# Fitting a nanobody to a Halobacteriales LTD protein

A tyrosine sits in a loop of the target, just after two phenylalanines and just before a proline. Around this patch of rings lie glutamines, acidic side chains and exposed backbone. The target is an LTD domain-containing protein from Halobacteriales, possibly just one domain of it, and the binder is a nanobody.

Target sequence: MTVARLDAEDEVVVLRNAGGRPLDLDGYAVDFDDGQQYTFSRYVLNPGETVTLYTGRGDDAGAERYAGFFYPVINDAGDTVLVEDPSGRIVVAHQASAGTTTADG

Starting nanobody: QVKLQQSGGGLVQPGGSLRLSCAASESIASANAAGWYRQAPGNQRELVATIFRKGRLYYADSVKGRFTISRDNAKNTVYLQMNNLEPGDTAVYYCNLAINYRREPQEVYWGQGTQVTVSS

A model of the two together, with the target as the first chain:
Amino acid sequence: MTVARLDAEDEVVVLRNAGGRPLDLDGYAVDFDDGQQYTFSRYVLNPGETVTLYTGRGDDAGAERYAGFFYPVINDAGDTVLVEDPSGRIVVAHQASAGTTTADG
Amino acid sequence: QVKLQQSGGGLVQPGGSLRLSCAASESIASANAAGWYRQAPGNQRELVATIFRKGRLYYADSVKGRFTISRDNAKNTVYLQMNNLEPGDTAVYYCNLAINYRREPQEVYWGQGTQVTVSS
């Protein structure tokens, strides 16, 4: 799993399954610097596919998910995004720079 | 259940100042974020300012340089200092508190609202 996009202006995180096997996101969690966390429900991400996580409010649809926060979560000055697997193991650690819209881990 | 009791507000002339308070019934030290929102008649509720647990601050562009959010964990209170008020700041102001436990949905609590009116 990799971070395909981390964007503080749009408040979005895009995750890609960079592995060779389907990945069920159930129990995977995204952690932000100030302790906010979003935990995925069941969603199978096939190799090469992406899921889009908006930090704000909206209705989930297709490969889009909404964390439901009432405020901007991603720090404009830079943020470290962690992804935990269902057991709590850190499987992604990604640092964004201010003004950067795309990163590949 | 966390309860939020708001105070402050009222009627002021343009250029005036007000300080809003939001007292929580329980400790706010564990809250990931606390914030102020406002709603003018006919509009949706909009974010004004947020203070995060680690001290990061956010302000809406319309209030930058005029409003200051702060908190006092010993008093379980969040403040909004509003300076150089303009008629466009007229709204009901709501505080909120957001608590995020590991692997749990976020809990969000709202205050009852405080009217701020800026009029000559």
């Amino acid at each position: 799993m990799t971070v395909a996009r981390l964007d503080a202006e749009d408040e979005v995180v895009v995750l890609r399954n960079a592995g060779g096997r389907p990945l069920d996101l159930d129990g995977y969690a995204v952690d932000f610097d100030d302790g906010q966390q979003y935990t995925f429900s069941r969603y199978v991400l096939n190799p090469g596919e992406t899921v889009t996580l908006y930090t704000g409010r909206g209705d989930d649809a297709g490969a889009e998910r909404y964390a439901g926060f009432f405020y901007p979560v991603i720090n404009d000055a830079g943020d470290t995004v962690l992804v935990e697997d269902p057991s709590g193991r850190i499987v992604v650690a990604h640092q964004a720079s201010a003004g950067t819209t795309t990163a590949d881990g | 259940q966390v309860k939020l009791q708001q105070s402050g507000g009222g009627l002021v002339q343009p250029g005036g100042s007000l300080r809003l308070s939001c007292a929580a019934s329980e400790s706010i030290a564990s809250a990931n974020a606390a914030g102020w929102y406002r709603q003018a008649p006919g509009n949706q509720r909009e974010l004004v300012a947020t203070i995060f647990r680690k001290g990061r601050l956010y302000y809406a562009d319309s209030v930058k340089g005029r409003f200051t959010i702060s908190r006092d964990n010993a008093k379980n209170t969040v403040y909004l200092q509003m300076n150089n008020l303009e008629p466009g700041d007229t709204a009901v102001y709501y505080c909120n508190l957001a608590i995020n436990y590991r692997r749990e949905p976020q809990e969000v609590y709202w205050g009852q609202g405080t009217q701020v009116t800026v009029s000559s």

Every structure and outcome here is a computed prediction, with no affinity measurement behind it. Numbering runs sequentially along each chain, not by an antibody scheme.

In the starting model, that tyrosine, target Tyr71, met the nanobody's framework and its binding loops, the CDRs. CDR2 also reached target Asp34, while CDR3 stretched to target Glu84. A script chose the mutations, applying each to the working design, the best one so far.

## Trial 1: Phenylalanine in place of Tyr58

The binder's Tyr58, in CDR2, rested against target Pro72. Phenylalanine left the modelled interface about level and was not kept. Its ring made the same contact, suggesting that the hydroxyl added little.

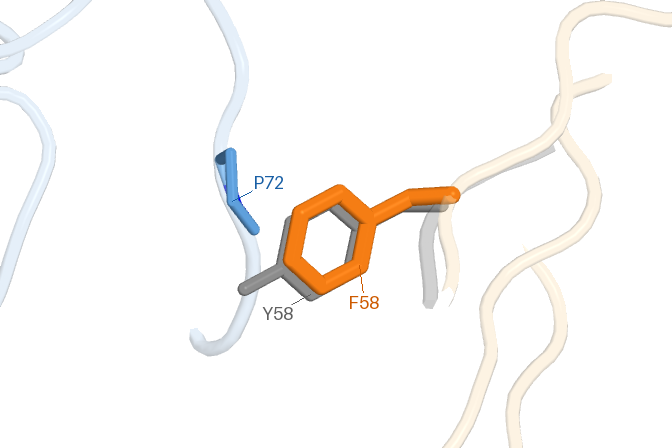
Binder Tyr58 (old side chain, gray) and phenylalanine (new, orange) beside Pro72 (target, blue). Each close-up shows one of several predicted models, with close polar atoms joined by dashes; the text goes by what most predictions agree on, which may be fewer bonds.

## Trial 2: Methionine in place of Tyr58

A flexible chain replaced the ring against target Pro72. The prediction hardly moved, so tyrosine stayed. Methionine also touched the proline, which apparently needed no aromatic partner. Binder Arg53 and Lys54 added hydrogen bonds to target Asp34, without net benefit.

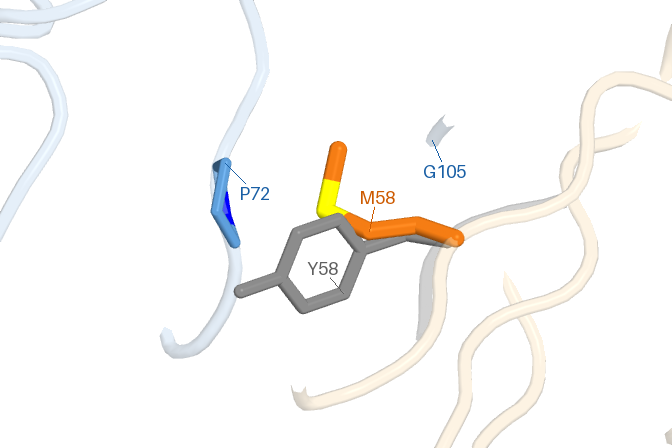
Methionine in place of binder Tyr58, with target Pro72 and Gly105.

## Trial 3: Histidine in place of Arg103

In CDR3, Arg103 formed a salt bridge with target Glu84 and leaned on Pro86. It also hydrogen-bonded to the target backbone at Gly27 and Asp85 and, through its own backbone, to Gln37.

Histidine brought a large predicted loss and was dropped. The nanobody could no longer be placed reliably. Shorter and usually uncharged, histidine probably could not span arginine's network.

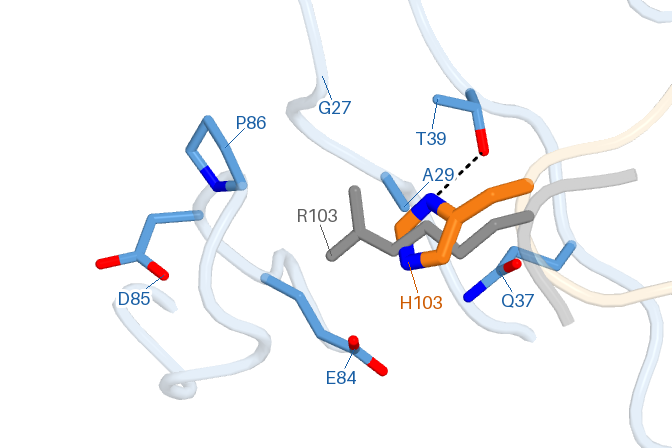
Histidine in place of binder Arg103, with target Gly27, Gln37, Glu84, Asp85 and Pro86.

## Trial 4: Asparagine in place of Val108

Val108 of CDR3 lay against target Phe70. With asparagine the modelled interface improved, and the mutation entered the working design.

Asn108 still touched Phe70, and binder Gln106 now packed against target Tyr71. A small polar residue may have let the loop settle differently, though the contacts do not show how.

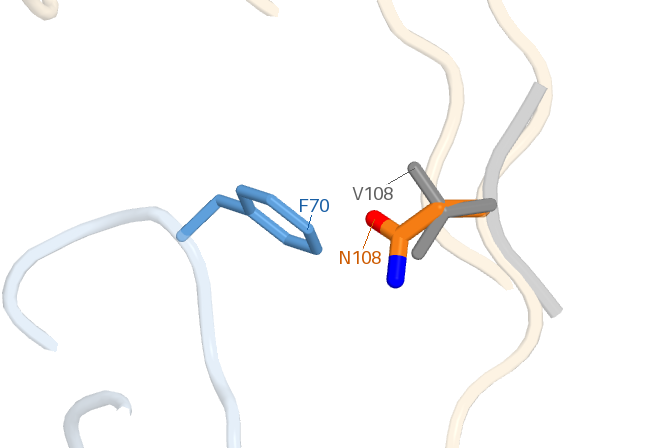
Asparagine in place of binder Val108, beside target Phe70.

## Trial 5: Glutamate in place of Gln106

CDR3's Gln106 touched target Phe69 and Tyr71 and hydrogen-bonded to the latter. Glutamate has nearly the same shape but carries a negative charge.

The modelled interface deteriorated sharply, and glutamine was retained. No dependable pose emerged to explain why. The charge may have been hard to accommodate in the loop as it then stood.

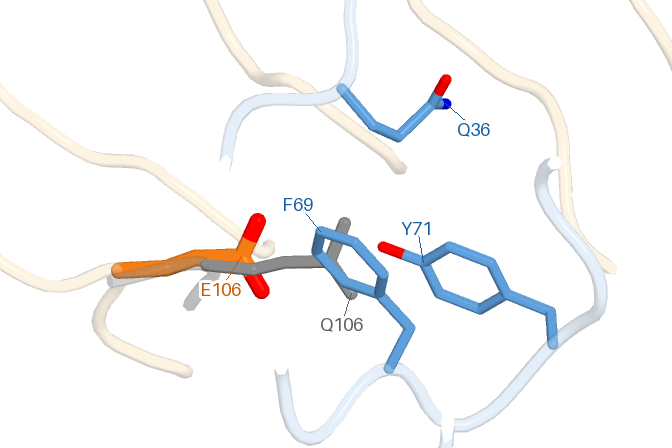
Glutamate in place of binder Gln106, with target Gln36, Phe69 and Tyr71.

## Trial 6: Glutamine in place of Asn100

In the working design, Asn100 of CDR3 rested on target Gln36. Lengthening it by one carbon gave a predicted gain, and Gln100 was carried forward alongside Asn108.

The glutamine lay against target Gln37 and hydrogen-bonded to its backbone. Longer reach probably suited this strand, even though binder Asn32 lost its bond to target Asp34 and binder Ala98 drew away from target Tyr71.

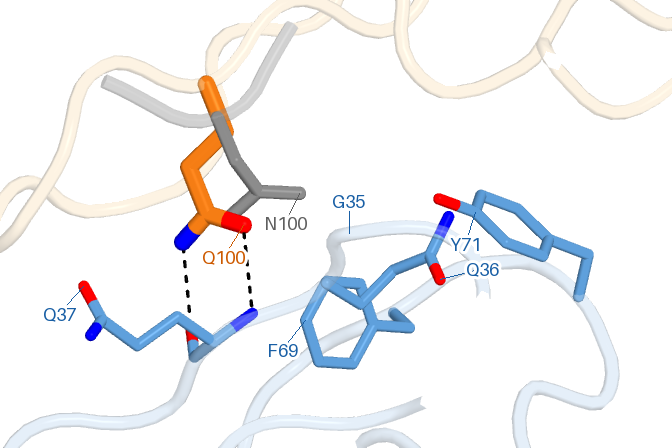
Glutamine in place of binder Asn100, with target Gly35, Gln36, Gln37, Phe69 and Tyr71.

## Trial 7: Lysine in place of Arg56

Arg56 of CDR2 made a salt bridge with target Asp34, bonded to the backbone of Val73 and touched Asn75. Lysine offered the same charge on a smaller tip.

The predicted loss was large, so arginine stayed. Only the Asn75 contact survived. Bridging Asp34 and Val73 seems to have required arginine's long reach and broad guanidinium group.

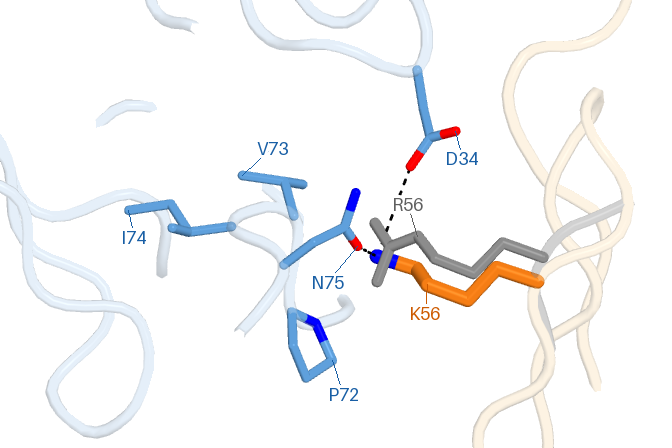
Lysine in place of binder Arg56, with target Asp34, Val73 and Asn75.

## Trial 8: Leucine in place of Arg56

The same arginine, linking target Asp34 and Val73, became a short hydrophobic residue. The modelled interface deteriorated badly, and leucine was discarded. Its pose was uncertain, but leucine can form neither polar link, which fits the explanation for lysine.

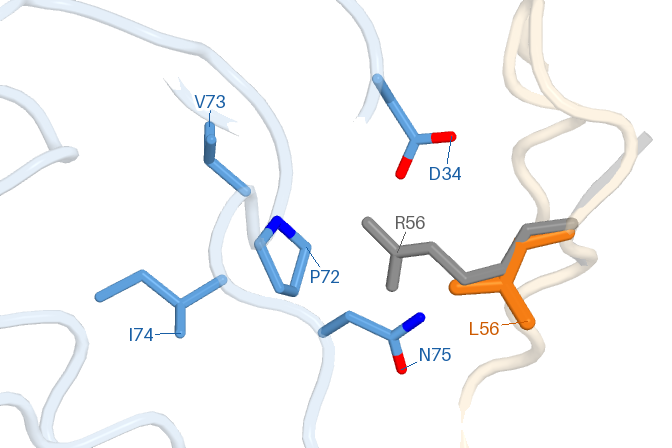
Leucine in place of binder Arg56, laid onto the earlier design's pose, with target Asp34, Val73 and Asn75.

## Trial 9: Glutamate in place of Gln106

Binder Gln106 still touched target Phe69 and Tyr71, with a hydrogen bond to the tyrosine. This time glutamate improved the modelled interface and joined the working design.

Glu106 preserved those contacts. Binder Asn32 traded a hydrogen bond to target Gly35 for packing against Gly35 and Gln36, and the backbone of binder Lys54 bonded to target Asp34. Only Gln100 distinguished this sequence from that of trial 5, so it may have positioned CDR3 to accept the charge.

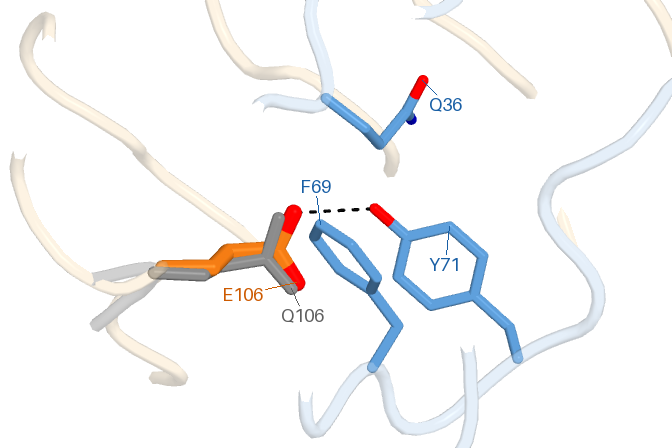
Glutamate in place of binder Gln106, near target Gln36, Phe69 and Tyr71.

## Trial 10: Arginine in place of Tyr58

This mutation put a positive charge where binder Tyr58 met target Pro72. The prediction was essentially unchanged, and tyrosine remained.

Arginine also reached the proline, again suggesting an undemanding contact. Binder Arg53 settled against target Asp34, while binder Tyr37 and Thr50 lost their packing with target Phe70 and Tyr71, respectively.

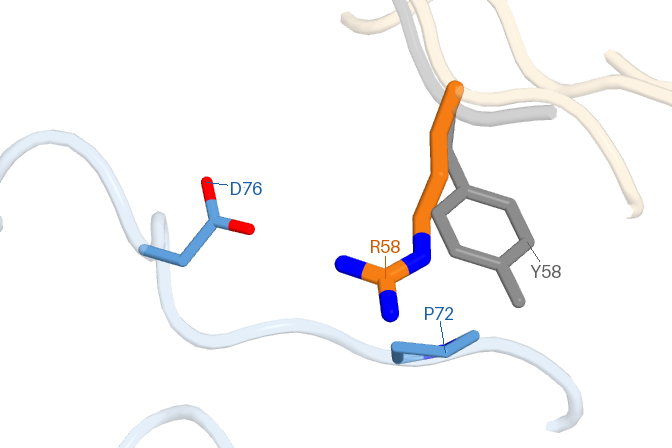
Arginine in place of binder Tyr58, with target Pro72 and Asp76.

## Trial 11: Isoleucine in place of Leu57

Leu57 of CDR2 had no lasting contact with the target. Its isomer brought neither predicted gain nor loss and was set aside. Isoleucine found no partner either, which probably explains the tie.

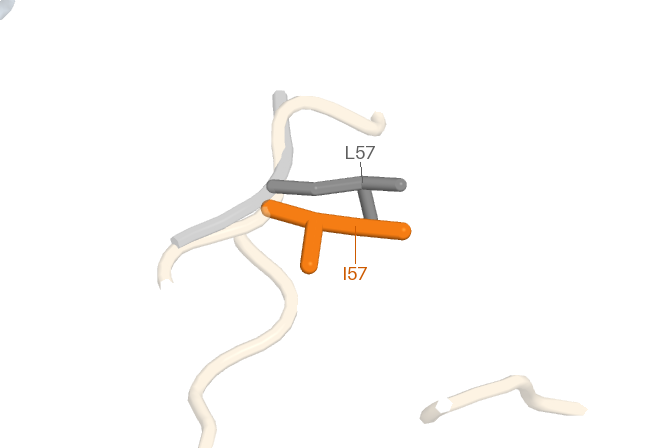
Isoleucine in place of binder Leu57, with no target residue close enough to draw.

## Trial 12: Glutamine in place of Arg53

CDR2's Arg53 only grazed target Asp33, Asp34 and Gly35. The modelled interface held steady with glutamine, which was not adopted.

Gln53 made no consistent contact. Binder Phe52 picked up target Gln36, while binder Asn32 left target Gly35 and binder Lys54 lost its bond to Asp34. Despite the nearby acids, the charge at 53 seemed dispensable.

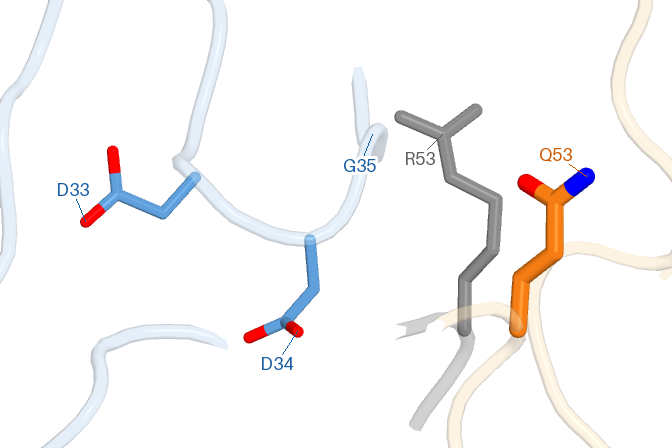
Glutamine in place of binder Arg53, with target Asp33, Asp34 and Gly35.

## Trial 13: Glutamine in place of Arg102

Arg102 of CDR3 formed a salt bridge with target Glu84. Neutral glutamine made little predicted difference, and the working design stood. The bridge vanished, leaving a light brush with target Gln37. Binder Arg103 may have been partner enough for Glu84.

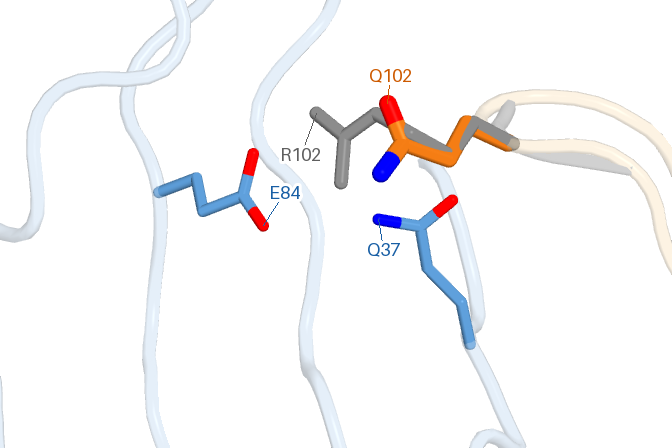
Glutamine in place of binder Arg102, with target Gln37 and Glu84.

## Trial 14: Phenylalanine in place of Tyr58

Binder Tyr58, still on target Pro72, lost its hydroxyl again, now with an altered CDR3. The predictions were about even, so tyrosine stayed. Phenylalanine held the proline, and binder Arg103 regained contact with target Pro86. The hydroxyl looked optional here too.

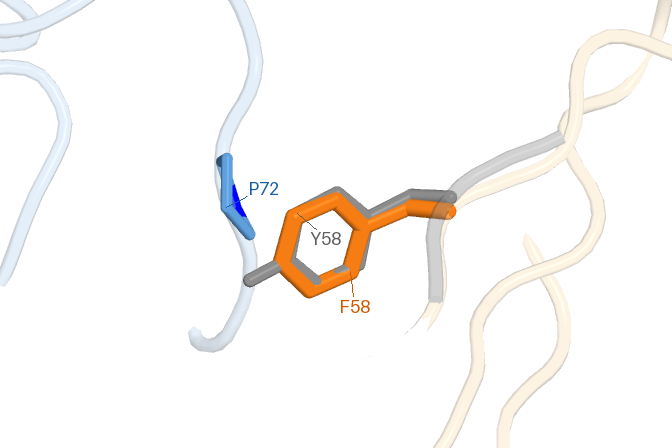
Phenylalanine in place of binder Tyr58, beside target Pro72.

## Trial 15: Lysine in place of Glu107

Glu107 of CDR3 had no regular partner on the target. Reversing its charge left the modelled interface much as it was, and the mutation was not kept. Lysine was equally unengaged, so charge here probably mattered little.

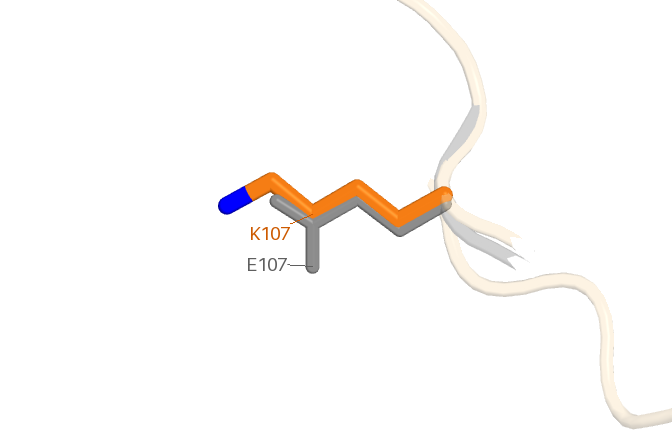
Lysine in place of binder Glu107, with no target residue near enough to show.

## Trial 16: Tryptophan in place of Arg102

A bulky ring system replaced binder Arg102, the side chain paired with target Glu84. A large predicted loss ruled it out, and no trustworthy pose remained. Since glutamine had given up the salt bridge harmlessly, tryptophan's bulk or hydrophobicity was the likelier cause.

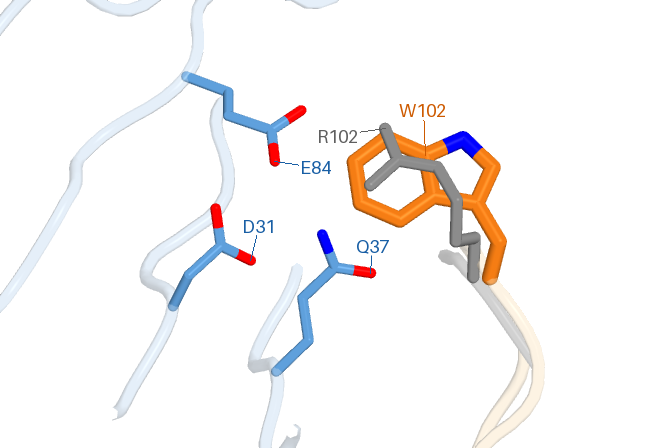
Tryptophan in place of binder Arg102, laid onto the earlier design's pose, with target Asp31, Gln37 and Glu84.

## Trial 17: Arginine in place of Glu106

Binder Glu106 lay against target Phe69 and Tyr71, hydrogen-bonded to the latter. With arginine the modelled interface deteriorated, so glutamate stayed.

Arg106 kept Phe69 but left Tyr71 and bonded to the backbone of target Ala67. Binder Tyr37 lost its hydrogen bond to target Phe70, binder Thr50 lost touch with Tyr71, and binder Asn32 shifted from target Gly35 to Asp34. Arginine was probably too long to engage Tyr71 as glutamine and glutamate could.

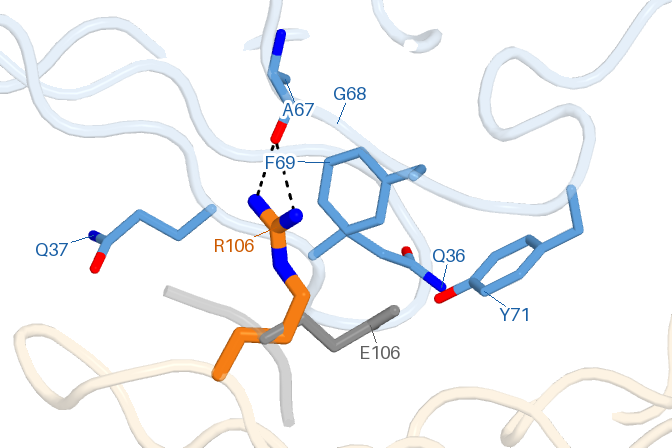
Arginine in place of binder Glu106, with target Ala67, Phe69 and Tyr71.

## Trial 18: Aspartate in place of Lys54

Lys54 of CDR2 hydrogen-bonded to the backbone of target Asp33 and, through its own backbone, to Asp34. The charge reversal came out roughly neutral in the prediction and was not retained.

Asp54 lost the Asp33 bond and packed against the like-charged Asp34. Its backbone bond persisted, perhaps explaining the tolerance, since that bond needs no particular side chain.

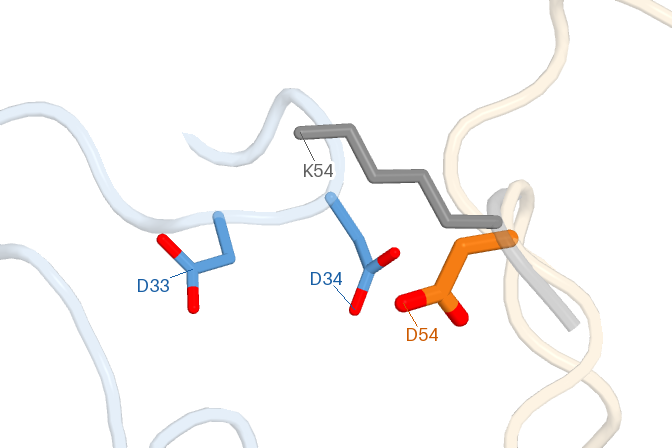
Aspartate in place of binder Lys54, with target Asp33 and Asp34.

## Trial 19: Lysine in place of Arg102

Binder Arg102, salt-bridged to target Glu84, gave way to another positive residue. The modelled interface neither improved nor deteriorated appreciably, and arginine remained. Lysine lost the bridge and only skimmed target Gln37, supporting the idea that a flexible polar chain was sufficient.

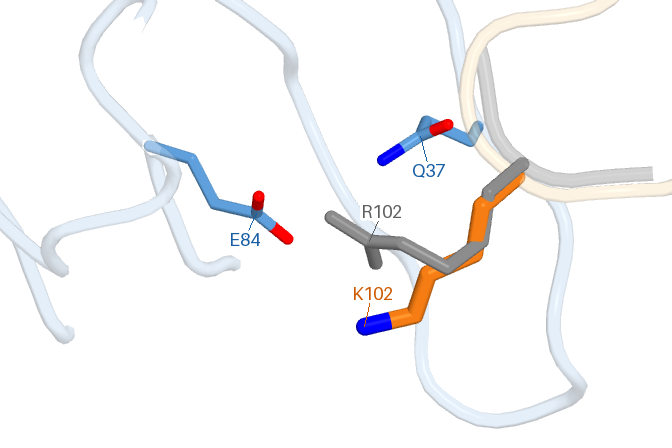
Lysine in place of binder Arg102, with target Gln37 and Glu84.

## What this target wants from a binder

The best design carried Asn108, Gln100 and Glu106, together a large predicted gain over the start.

Final nanobody: QVKLQQSGGGLVQPGGSLRLSCAASESIASANAAGWYRQAPGNQRELVATIFRKGRLYYADSVKGRFTISRDNAKNTVYLQMNNLEPGDTAVYYCNLAIQYRREPEENYWGQGTQVTVSS

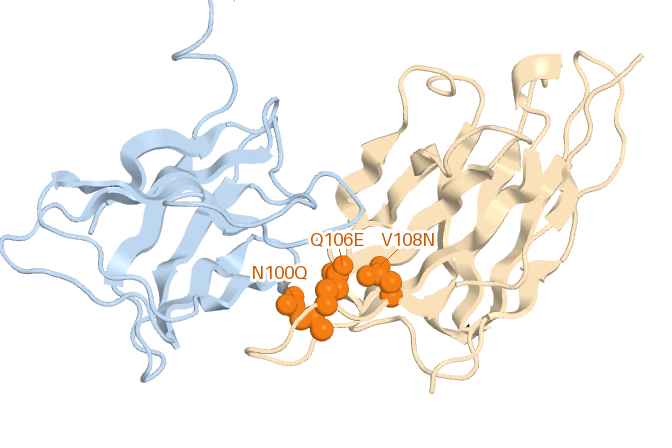
The final complex, with the target pale blue, the binder pale orange and the changed side chains Gln100, Glu106 and Asn108 as orange spheres.

The predictions favor a binder that wraps the target's aromatic loop. Binder Tyr37, Asn108 and Trp110 covered target Phe70, while binder Ala33, Leu47, Thr50, Phe52 and Glu106 surrounded Tyr71. Of these, only positions 106 and 108 were varied.

Around that patch, they favor arginine at binder positions 56 and 103, each linking a target acid, Asp34 or Glu84, to nearby backbone. In CDR3 they prefer a small amide at 108, a glutamine at 100 that reaches target Gln37, and glutamate at 106, which helped only once Gln100 was present.

The models argue against lysine or leucine at 56, histidine at 103, tryptophan at 102 and arginine at 106. They tolerated flexible polar residues at 102, varied large side chains at 58, and the mutations tried at 53, 54, 57 and 107. Although the site is acidic, positive charge alone earned little: the predictions favor side chains with the reach and shape to make specific hydrogen bonds.